The starting design is a 94-residue helical minibinder directed at dTDP-4-dehydrorhamnose 3,5-epimerase from Flavobacteriales.

Target sequence: MELPGIIEGGKHSDDRGNLFFNRNFDASEIKRIYFIENKDIHFVRGWTGHKIEQRWFTASHGSFIIKLVTLEDFEKSKKEPQIFEFELNSKKLDIIHIPKGYATAIQSKETDSKLLVMADYRLGEINDDYRYPLDYFENL

Starting design: NEDEELSPEFEEVLEMLRPLISESMVEQARARHARVQRDPKAYRRELVELINEALQEARERGVIDSEQRSELGDQIMDIVYRVMKAAEARKRAQ

Backbone model:
Amino acid sequence: MELPGIIEGGKHSDDRGNLFFNRNFDASEIKRIYFIENKDIHFVRGWTGHKIEQRWFTASHGSFIIKLVTLEDFEKSKKEPQIFEFELNSKKLDIIHIPKGYATAIQSKETDSKLLVMADYRLGEINDDYRYPLDYFENL
Amino acid sequence: NEDEELSPEFEEVLEMLRPLISESMVEQARARHARVQRDPKAYRRELVELINEALQEARERGVIDSEQRSELGDQIMDIVYRVMKAAEARKRAQ
Repeated sequence: MELPGIIEGGKHSDDRGNLFFNRNFDASEIKRIYFIENKDIHFVRGWTGHKIEQRWFTASHGSFIIKLVTLEDFEKSKKEPQIFEFELNSKKLDIIHIPKGYATAIQSKETDSKLLVMADYRLGEINDDYRYPLDYFENL
Repeated sequence: NEDEELSPEFEEVLEMLRPLISESMVEQARARHARVQRDPKAYRRELVELINEALQEARERGVIDSEQRSELGDQIMDIVYRVMKAAEARKRAQ
């Protein structure tokens, strides 16, 4: 089972402005992109999971808290699932990789935060959408 | 013998699902709701699994597309959350 992680990016500034870049990210797999804006900093979007599709998240504006739990832990109704938690900001082009078999919960940390989502399947190509209520685990 | 009365939250779920799923799945949803009201923790998984299965079937049959699946999924899971909270609150008050 692959673990989620941060693909660290960078920022270069000069008299032309800023260049946000990520030398460690291979975009050749990406077949779909979209943006998410939550209605406010209290809203949590989730749990949304995929068994086949991978996703990559980056903040174009603001910042987020992203939690991940395996779909296996949901299916087994584990009392104490392993939770991966990341803070993601827009100061440099960091990308969170979400392997197949994970569900995500997304919360904005500040107003006007915008999350770019990249995925490796086209819209409608596969039937791979799994949802769980936010309170599925007592500790979350 | 199922209870004929549905919680308001569950009526919302059924109203959203009814045009998308078979009568057999409607009856399964009613039975799952009754079990959740009696023992929320023991039957939470089954209700969530039924909803995921129903929406996947509707998607496979072409009744909804992938974007509609995603939107309905979000809406219905928010209602399921309210169903579970109401059931747990009633259980706790007993």

The binder's third and fourth helices lie against a short strand near the target's C-terminus and the loops on either side. In the middle, binder Val48 and Met77 pack on target Tyr132 and Pro133, while binder Asp74 pairs with target Arg131. At one end, binder Gln56, Arg59 and Arg69 meet the target between Gly124 and Tyr130. At the other, binder Lys41 and Lys85 form salt bridges with target Glu138 and Asp135, respectively.

All structures and effects on binding described here are computed predictions, not measurements. Each mutant is built from, and compared with, the best design so far, called the reference. Substitutions always refer to the binder.

Gln56Glu, in helix 3, is predicted to bind worse. The glutamine packs on target Tyr130 and hydrogen bonds through its backbone to Asn127, whereas the mutant cannot be placed reliably on the target. Glutamate keeps the shape but adds a negative charge, which may be unwelcome near target Asp128 and Asp129.

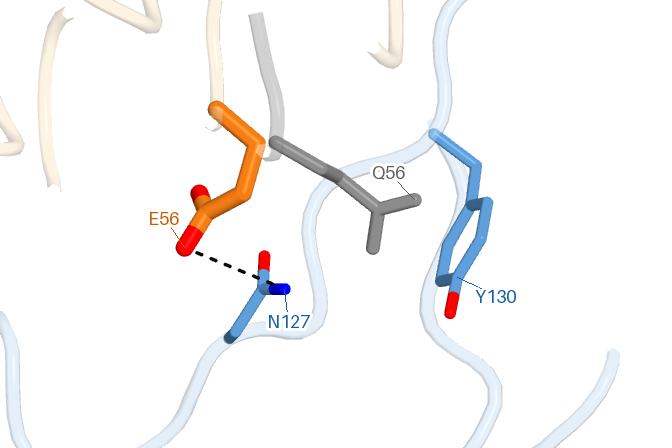
Gln56Glu beside target Asn127 and Tyr130, with the old side chain in gray, the new one in orange and target residues in blue. In every panel, a dashed line is a polar contact in that particular model; the description keeps to bonds found in a majority of the models.

Val48Ile/Arg59Gln/Gly73Met also lowers predicted binding. In the reference, Val48 rests on target Tyr132, Pro133 and Tyr136, Arg59 hydrogen bonds to the Gly124 backbone and packs on Asn127, and Gly73 grazes Arg131. The mutant has no dependable binding mode. Added bulk at 48 or 73 could crowd the center, and glutamine has less reach than arginine, but these effects cannot be separated.

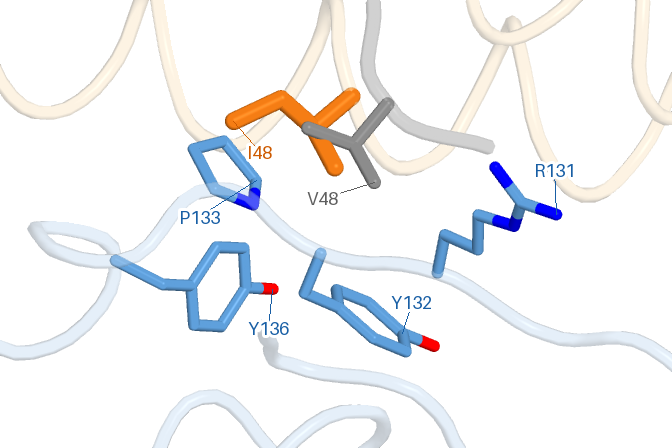
Val48Ile with target Arg131, Tyr132, Pro133 and Tyr136.

For Arg45Gln/Arg59Glu, predicted binding is weaker, and the placement is again uncertain. Arg45 only brushes target Glu75, Ser77 and Tyr136, so the loss of Arg59 is the likelier cause: a glutamate side chain cannot donate a hydrogen bond to a backbone carbonyl. Both substitutions also make the binder more negative against an acidic site.

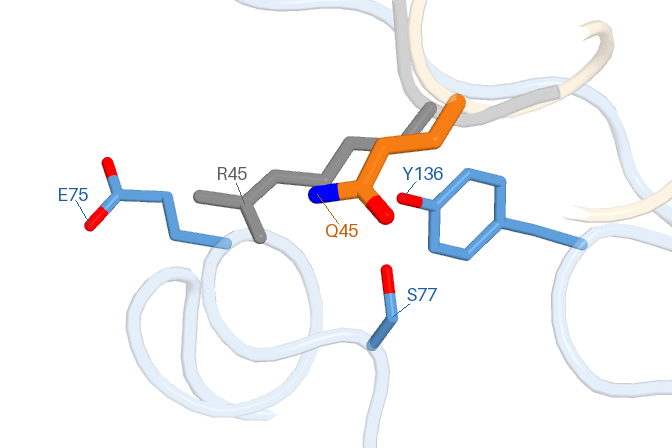
Arg45Gln near target Glu75, Ser77 and Tyr136.

Lys85Phe, in helix 4, is predicted to bind worse, with no well-defined complex. The lysine forms a salt bridge with target Asp135, which an uncharged aromatic ring cannot replace. This suggests that the aspartate favors a positive partner.

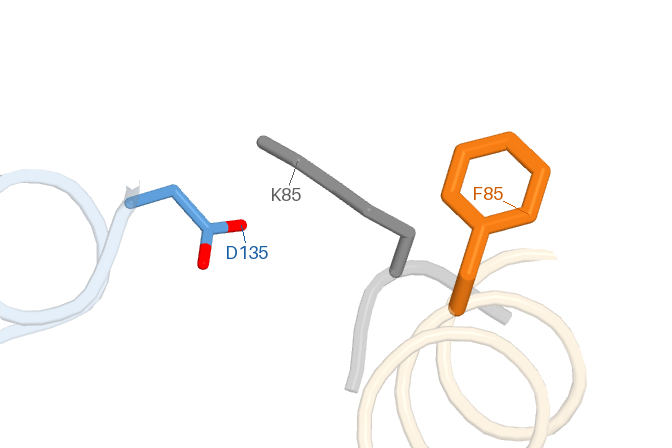
Lys85Phe next to target Asp135.

Ser70Gly/Glu88Arg is predicted to bind better and becomes the reference. Ser70 hydrogen bonds to target Arg131, while the glycine has little contact there. Glu88 has no lasting partner, but Arg88 forms a salt bridge with target Asp135 and a hydrogen bond to Asn139. Meanwhile, binder Lys41 loses its bridge to Glu138, and binder Arg44 its hydrogen bonds to the backbone of Asp135 and Tyr136. The charge reversal facing an acidic loop is a plausible source of the gain, although this mutant does not isolate it.

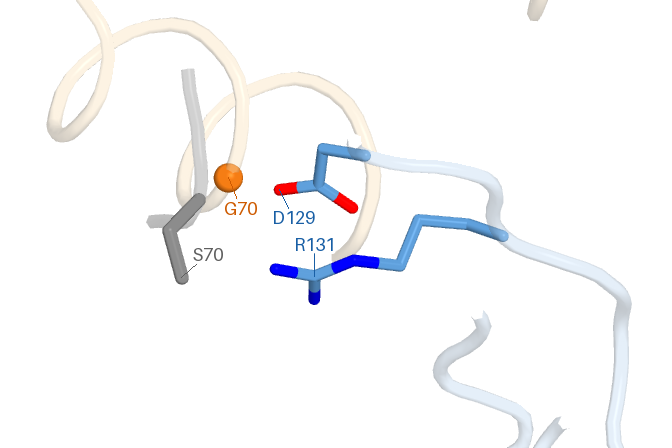
Ser70Gly near target Asp129 and Arg131.

Lengthening a helix 3 side chain with Asn52Gln weakens predicted binding. Both amides hydrogen bond to the backbone of target Arg131, and the glutamine adds packing on Tyr130 and Arg131. The contacts do not explain the decline, though the shorter side chain may hold the bond with less strain.

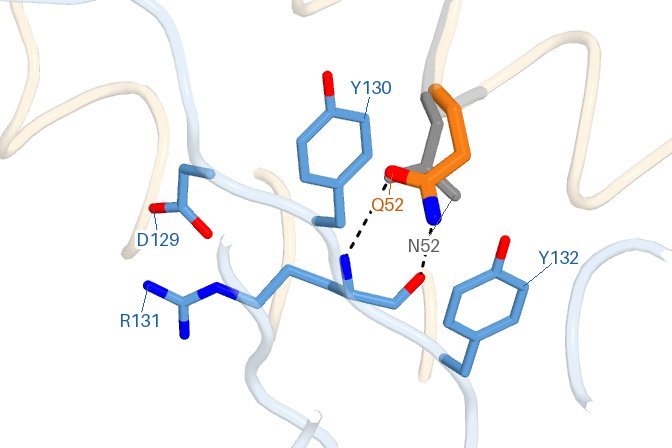
Asn52Gln alongside target Asp129, Tyr130, Arg131 and Tyr132.

With Arg44Ala/Tyr81Glu/Met84Arg, predicted binding improves, and all three substitutions are carried forward. Arg44, which in the reference pairs with target Asp135 and packs on Asn139, gives way to an alanine that just touches Tyr136. Tyr81 packs on Asp135, whereas Glu81 lies against Pro133 and Leu134 and hydrogen bonds to the Leu134 backbone.

Met84 has no steady contact, but Arg84 takes up a salt bridge with target Asp135, hydrogen bonds to the backbone of Asp135 and Glu138, and packs on Leu140. Binder Arg88 trades its bond to Asn139 for packing on Leu140. In effect, helix 4 takes over this loop from helix 3, and the credit belongs to the set as a whole.

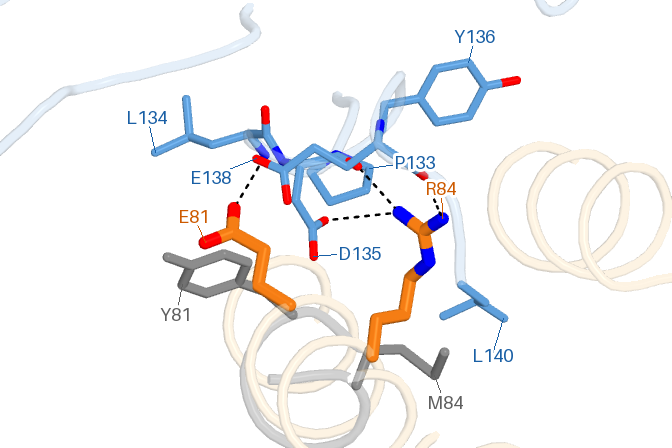
Tyr81Glu and Met84Arg against target Pro133, Leu134, Asp135, Tyr136, Glu138 and Leu140.

Arg59His/Arg84Val/Lys91Leu is predicted to bind far worse, and no credible arrangement emerges. The mutant removes Arg59, now bonded to the backbone of target Gly124 and Ile126, along with Arg84 and its hold on Asp135. Lys91 only skims Leu140. Shorter, largely neutral side chains may loosen both ends of the interface at once, but no single substitution can be blamed.

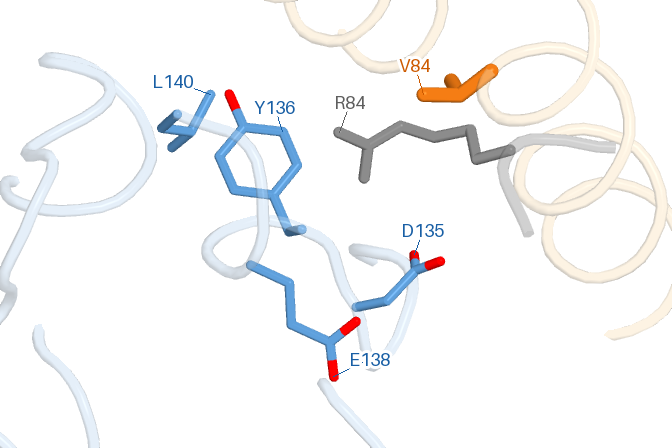
Arg84Val facing target Asp135, Tyr136, Glu138 and Leu140.

A large drop in predicted binding follows Arg88Gln. In the reference, the arginine bridges target Asp135 and Glu138 and packs on Leu140, while the glutamine scarcely reaches Asn139. Binder Arg84 picks up Asn139 but loses its bond to the Asp135 backbone, and binder Val80 and Glu81 lose their packing on Pro133 and Leu134, respectively. Hydrogen-bonding capacity alone seems a poor substitute for arginine's charge and length.

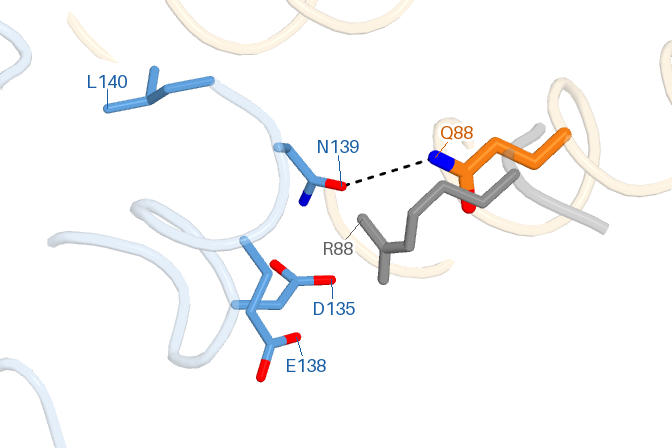
Arg88Gln with target Asp135, Glu138, Asn139 and Leu140.

Arg45Glu/Arg69Phe is predicted to bind much worse, leaving the binder's position unresolved. Arg69 packs on target Asp129 and hydrogen bonds to its backbone, although it sits close to the like charge of Arg131. Phenylalanine removes that possible repulsion but cannot make the bond. Glu45 may add to the harm by putting an acid near target Glu75.

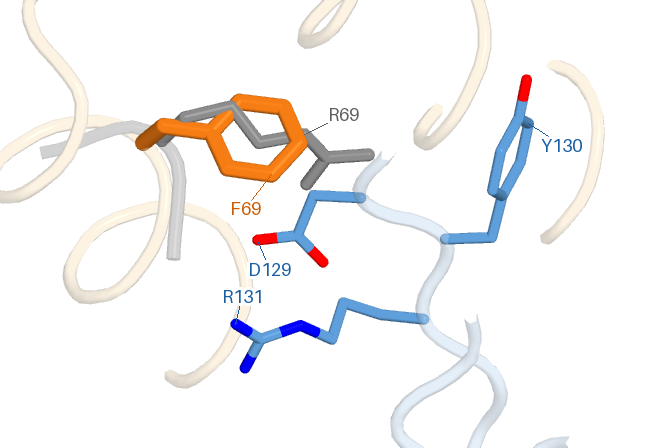
Arg69Phe, laid onto the reference pose, with target Asp129, Tyr130 and Arg131.

Predicted binding falls sharply with Met77Arg, which yields no trustworthy complex. Methionine packs on target Arg131, Tyr132 and Pro133 at the heart of the interface. Arginine would probably bury a positive charge beside Arg131, in a place suited to a flexible, nonpolar side chain.

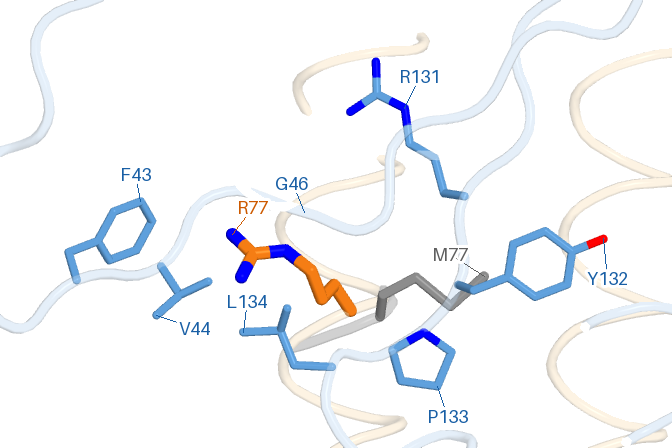
Met77Arg, overlaid on the reference pose, among target Phe43, Val44, Gly46 and Arg131 through Leu134.

Gln56Tyr/Arg84Val leaves predicted binding about the same, so the reference stays. Tyr56 keeps the backbone bond and packing with target Asn127 but lacks the bonds that the glutamine now makes to Asp129 and Tyr130. Val84 packs on Asn139 in place of the arginine's polar network. Elsewhere, binder Lys41 reaches Leu140, and binder Arg69 bonds to Asn127 and escapes the charge of Arg131. Gains and losses may cancel, but Arg84 is evidently dispensable in this combination.

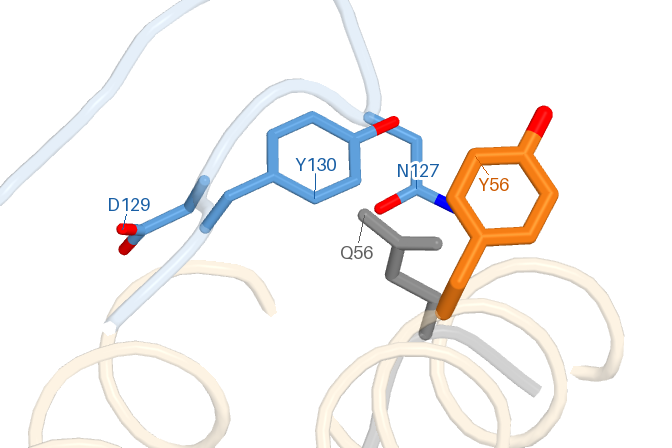
Gln56Tyr beside target Asn127, Asp129 and Tyr130.

Arg88Leu is predicted to bind far worse. Leucine hardly touches target Asn139, and the salt bridges to Asp135 and Glu138 disappear, as does the packing on Leu140. Binder Val80 and Arg84 lose packing too. With both a polar and a nonpolar replacement faring badly, a long, positive side chain looks important here.

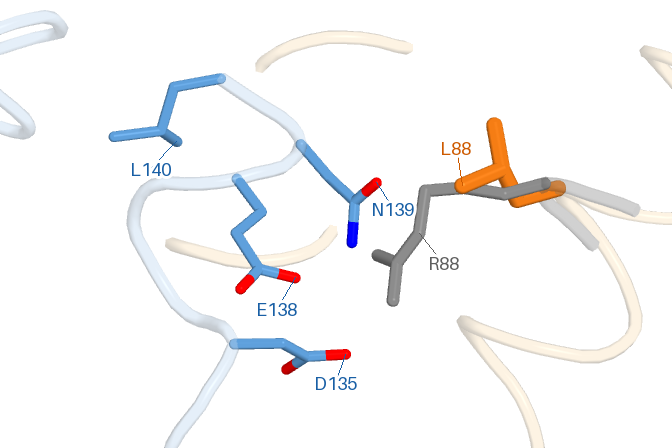
Arg88Leu facing target Asp135, Glu138, Asn139 and Leu140.

Gln56Gly is predicted to bind better and joins the reference. Glycine gives up all of the glutamine's side-chain contacts with target Asn127, Asp129 and Tyr130, keeping only the backbone bond to Asn127. Binder Gly70 loses a backbone bond to Arg131, but binder Arg69 gains a hydrogen bond to Asn127 and no longer sits close to Arg131's charge. Arg69 changes in the same way in the tyrosine mutant, so the benefit may come from releasing the glutamine's hold on this loop rather than from small size alone.

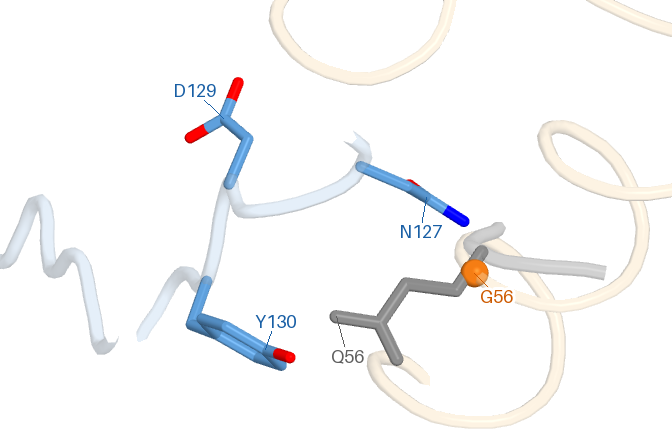
Gln56Gly with target Asn127, Asp129 and Tyr130.

For Glu67Arg/Arg84Lys, predicted binding is much weaker. Glu67 grazes target Leu123, and Arg67 finds no steady partner. Lys84 keeps the salt bridge and backbone bond with Asp135 but loses Glu138 and Leu140. Binder Glu81 ends up near the like charge of Asp135, and packing by Val80, Glu81 and Arg88 thins. Since valine is tolerated at 84 in another combination, the lysine's missing contacts may not be the whole explanation, and Arg67 could contribute.

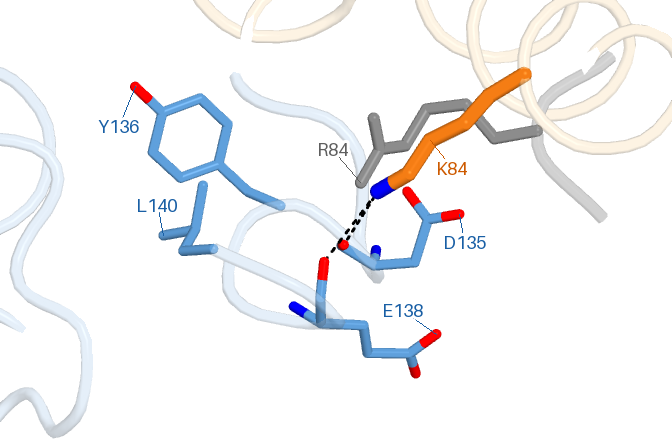
Arg84Lys against target Asp135, Tyr136, Glu138 and Leu140.

Lys41Ser, in helix 3, improves predicted binding and is kept in the reference. The lysine no longer has its original salt bridge, and neither it nor the serine contacts the target consistently. The contacts offer no explanation for the gain.

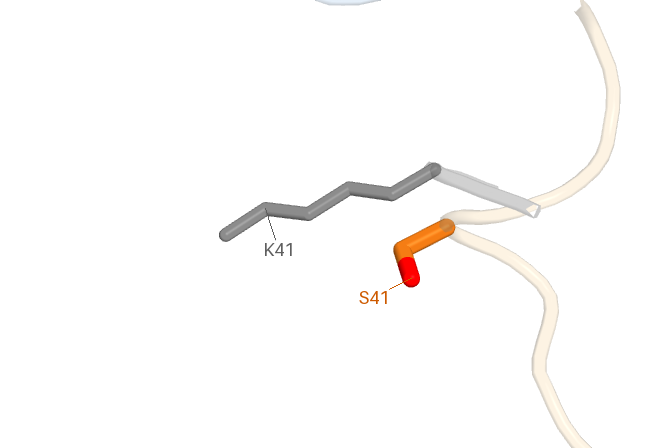
Lys41Ser, with no target residue close enough to be drawn.

Pro8Gly/Met16Gln/Ser66Ala is predicted to bind worse. Positions 8 and 16, in helix 1, make no regular target contact before or after. Ser66 lightly touches target Leu123, Gly124 and Asp129, and alanine retains only the first two. Binder Arg69 loses its bond to Asn127, and binder Asp74 its packing on Arg131. An indirect effect on the binder's shape is possible, but the cause is unclear.

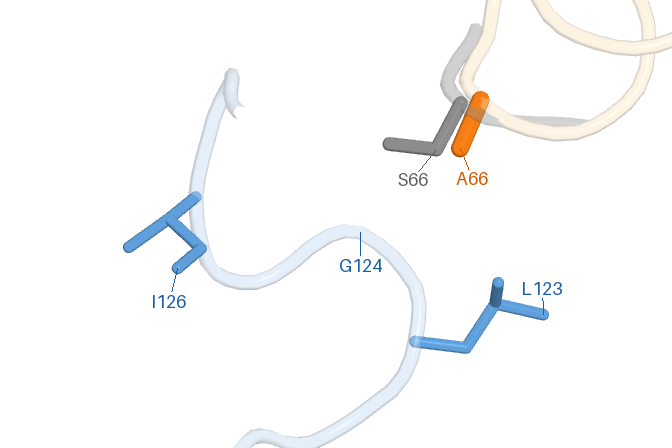
Ser66Ala near target Leu123, Gly124 and Ile126.

The best design overall carries Lys41Ser/Arg44Ala/Gln56Gly/Ser70Gly/Tyr81Glu/Met84Arg/Glu88Arg. It is predicted to bind far better than the starting design, with a confidently modelled interface.

Final design: NEDEELSPEFEEVLEMLRPLISESMVEQARARHARVQRDPSAYARELVELINEALGEARERGVIDSEQRGELGDQIMDIVERVRKAARARKRAQ

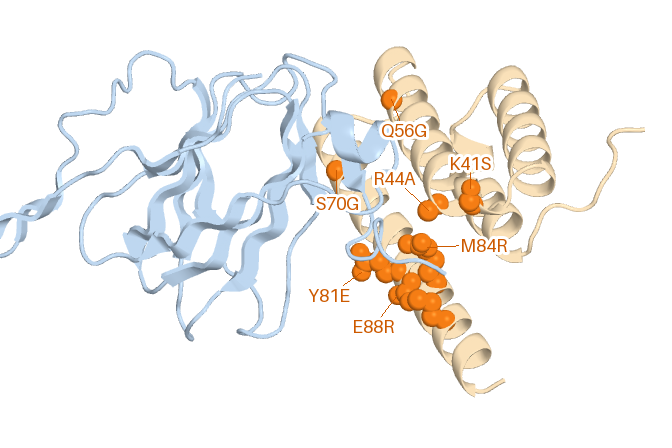
The final complex, with the target in pale blue, the binder in pale orange and side chains that differ from the start as orange spheres.

The predictions favor a nonpolar center flanked by polar anchors. Binder Val48 and Met77 cover target Tyr132 and Pro133, supported by Val80 on Pro133 and Ala44 on Tyr136. Target Arg131 takes a salt bridge from binder Asp74 and a backbone hydrogen bond from Asn52, where the shorter amide is preferred.

At the target's acidic C-terminal loop, the predictions favor long, positive side chains from helix 4. Arg88, bridging Asp135 and Glu138, has the clearest support. Arg84 reinforces it but is not always required, and Glu81 bonds to the backbone of target Leu134. At the opposite end, binder Arg59 and Arg69 bond to the backbone of target Gly124 and Asp129. Every mutant replacing either is predicted to bind worse, though always with other substitutions present. Position 56 does best as glycine, meeting target Asn127 through its backbone alone.

The changes to avoid, by these predictions, are a neutral residue at 88, a positive charge at 77, an acid at 56, glutamine at 52 and phenylalanine in place of Lys85. Extra contacts do not by themselves improve predicted binding: this target appears to reward matched charges and well-placed backbone hydrogen bonds around a nonpolar core.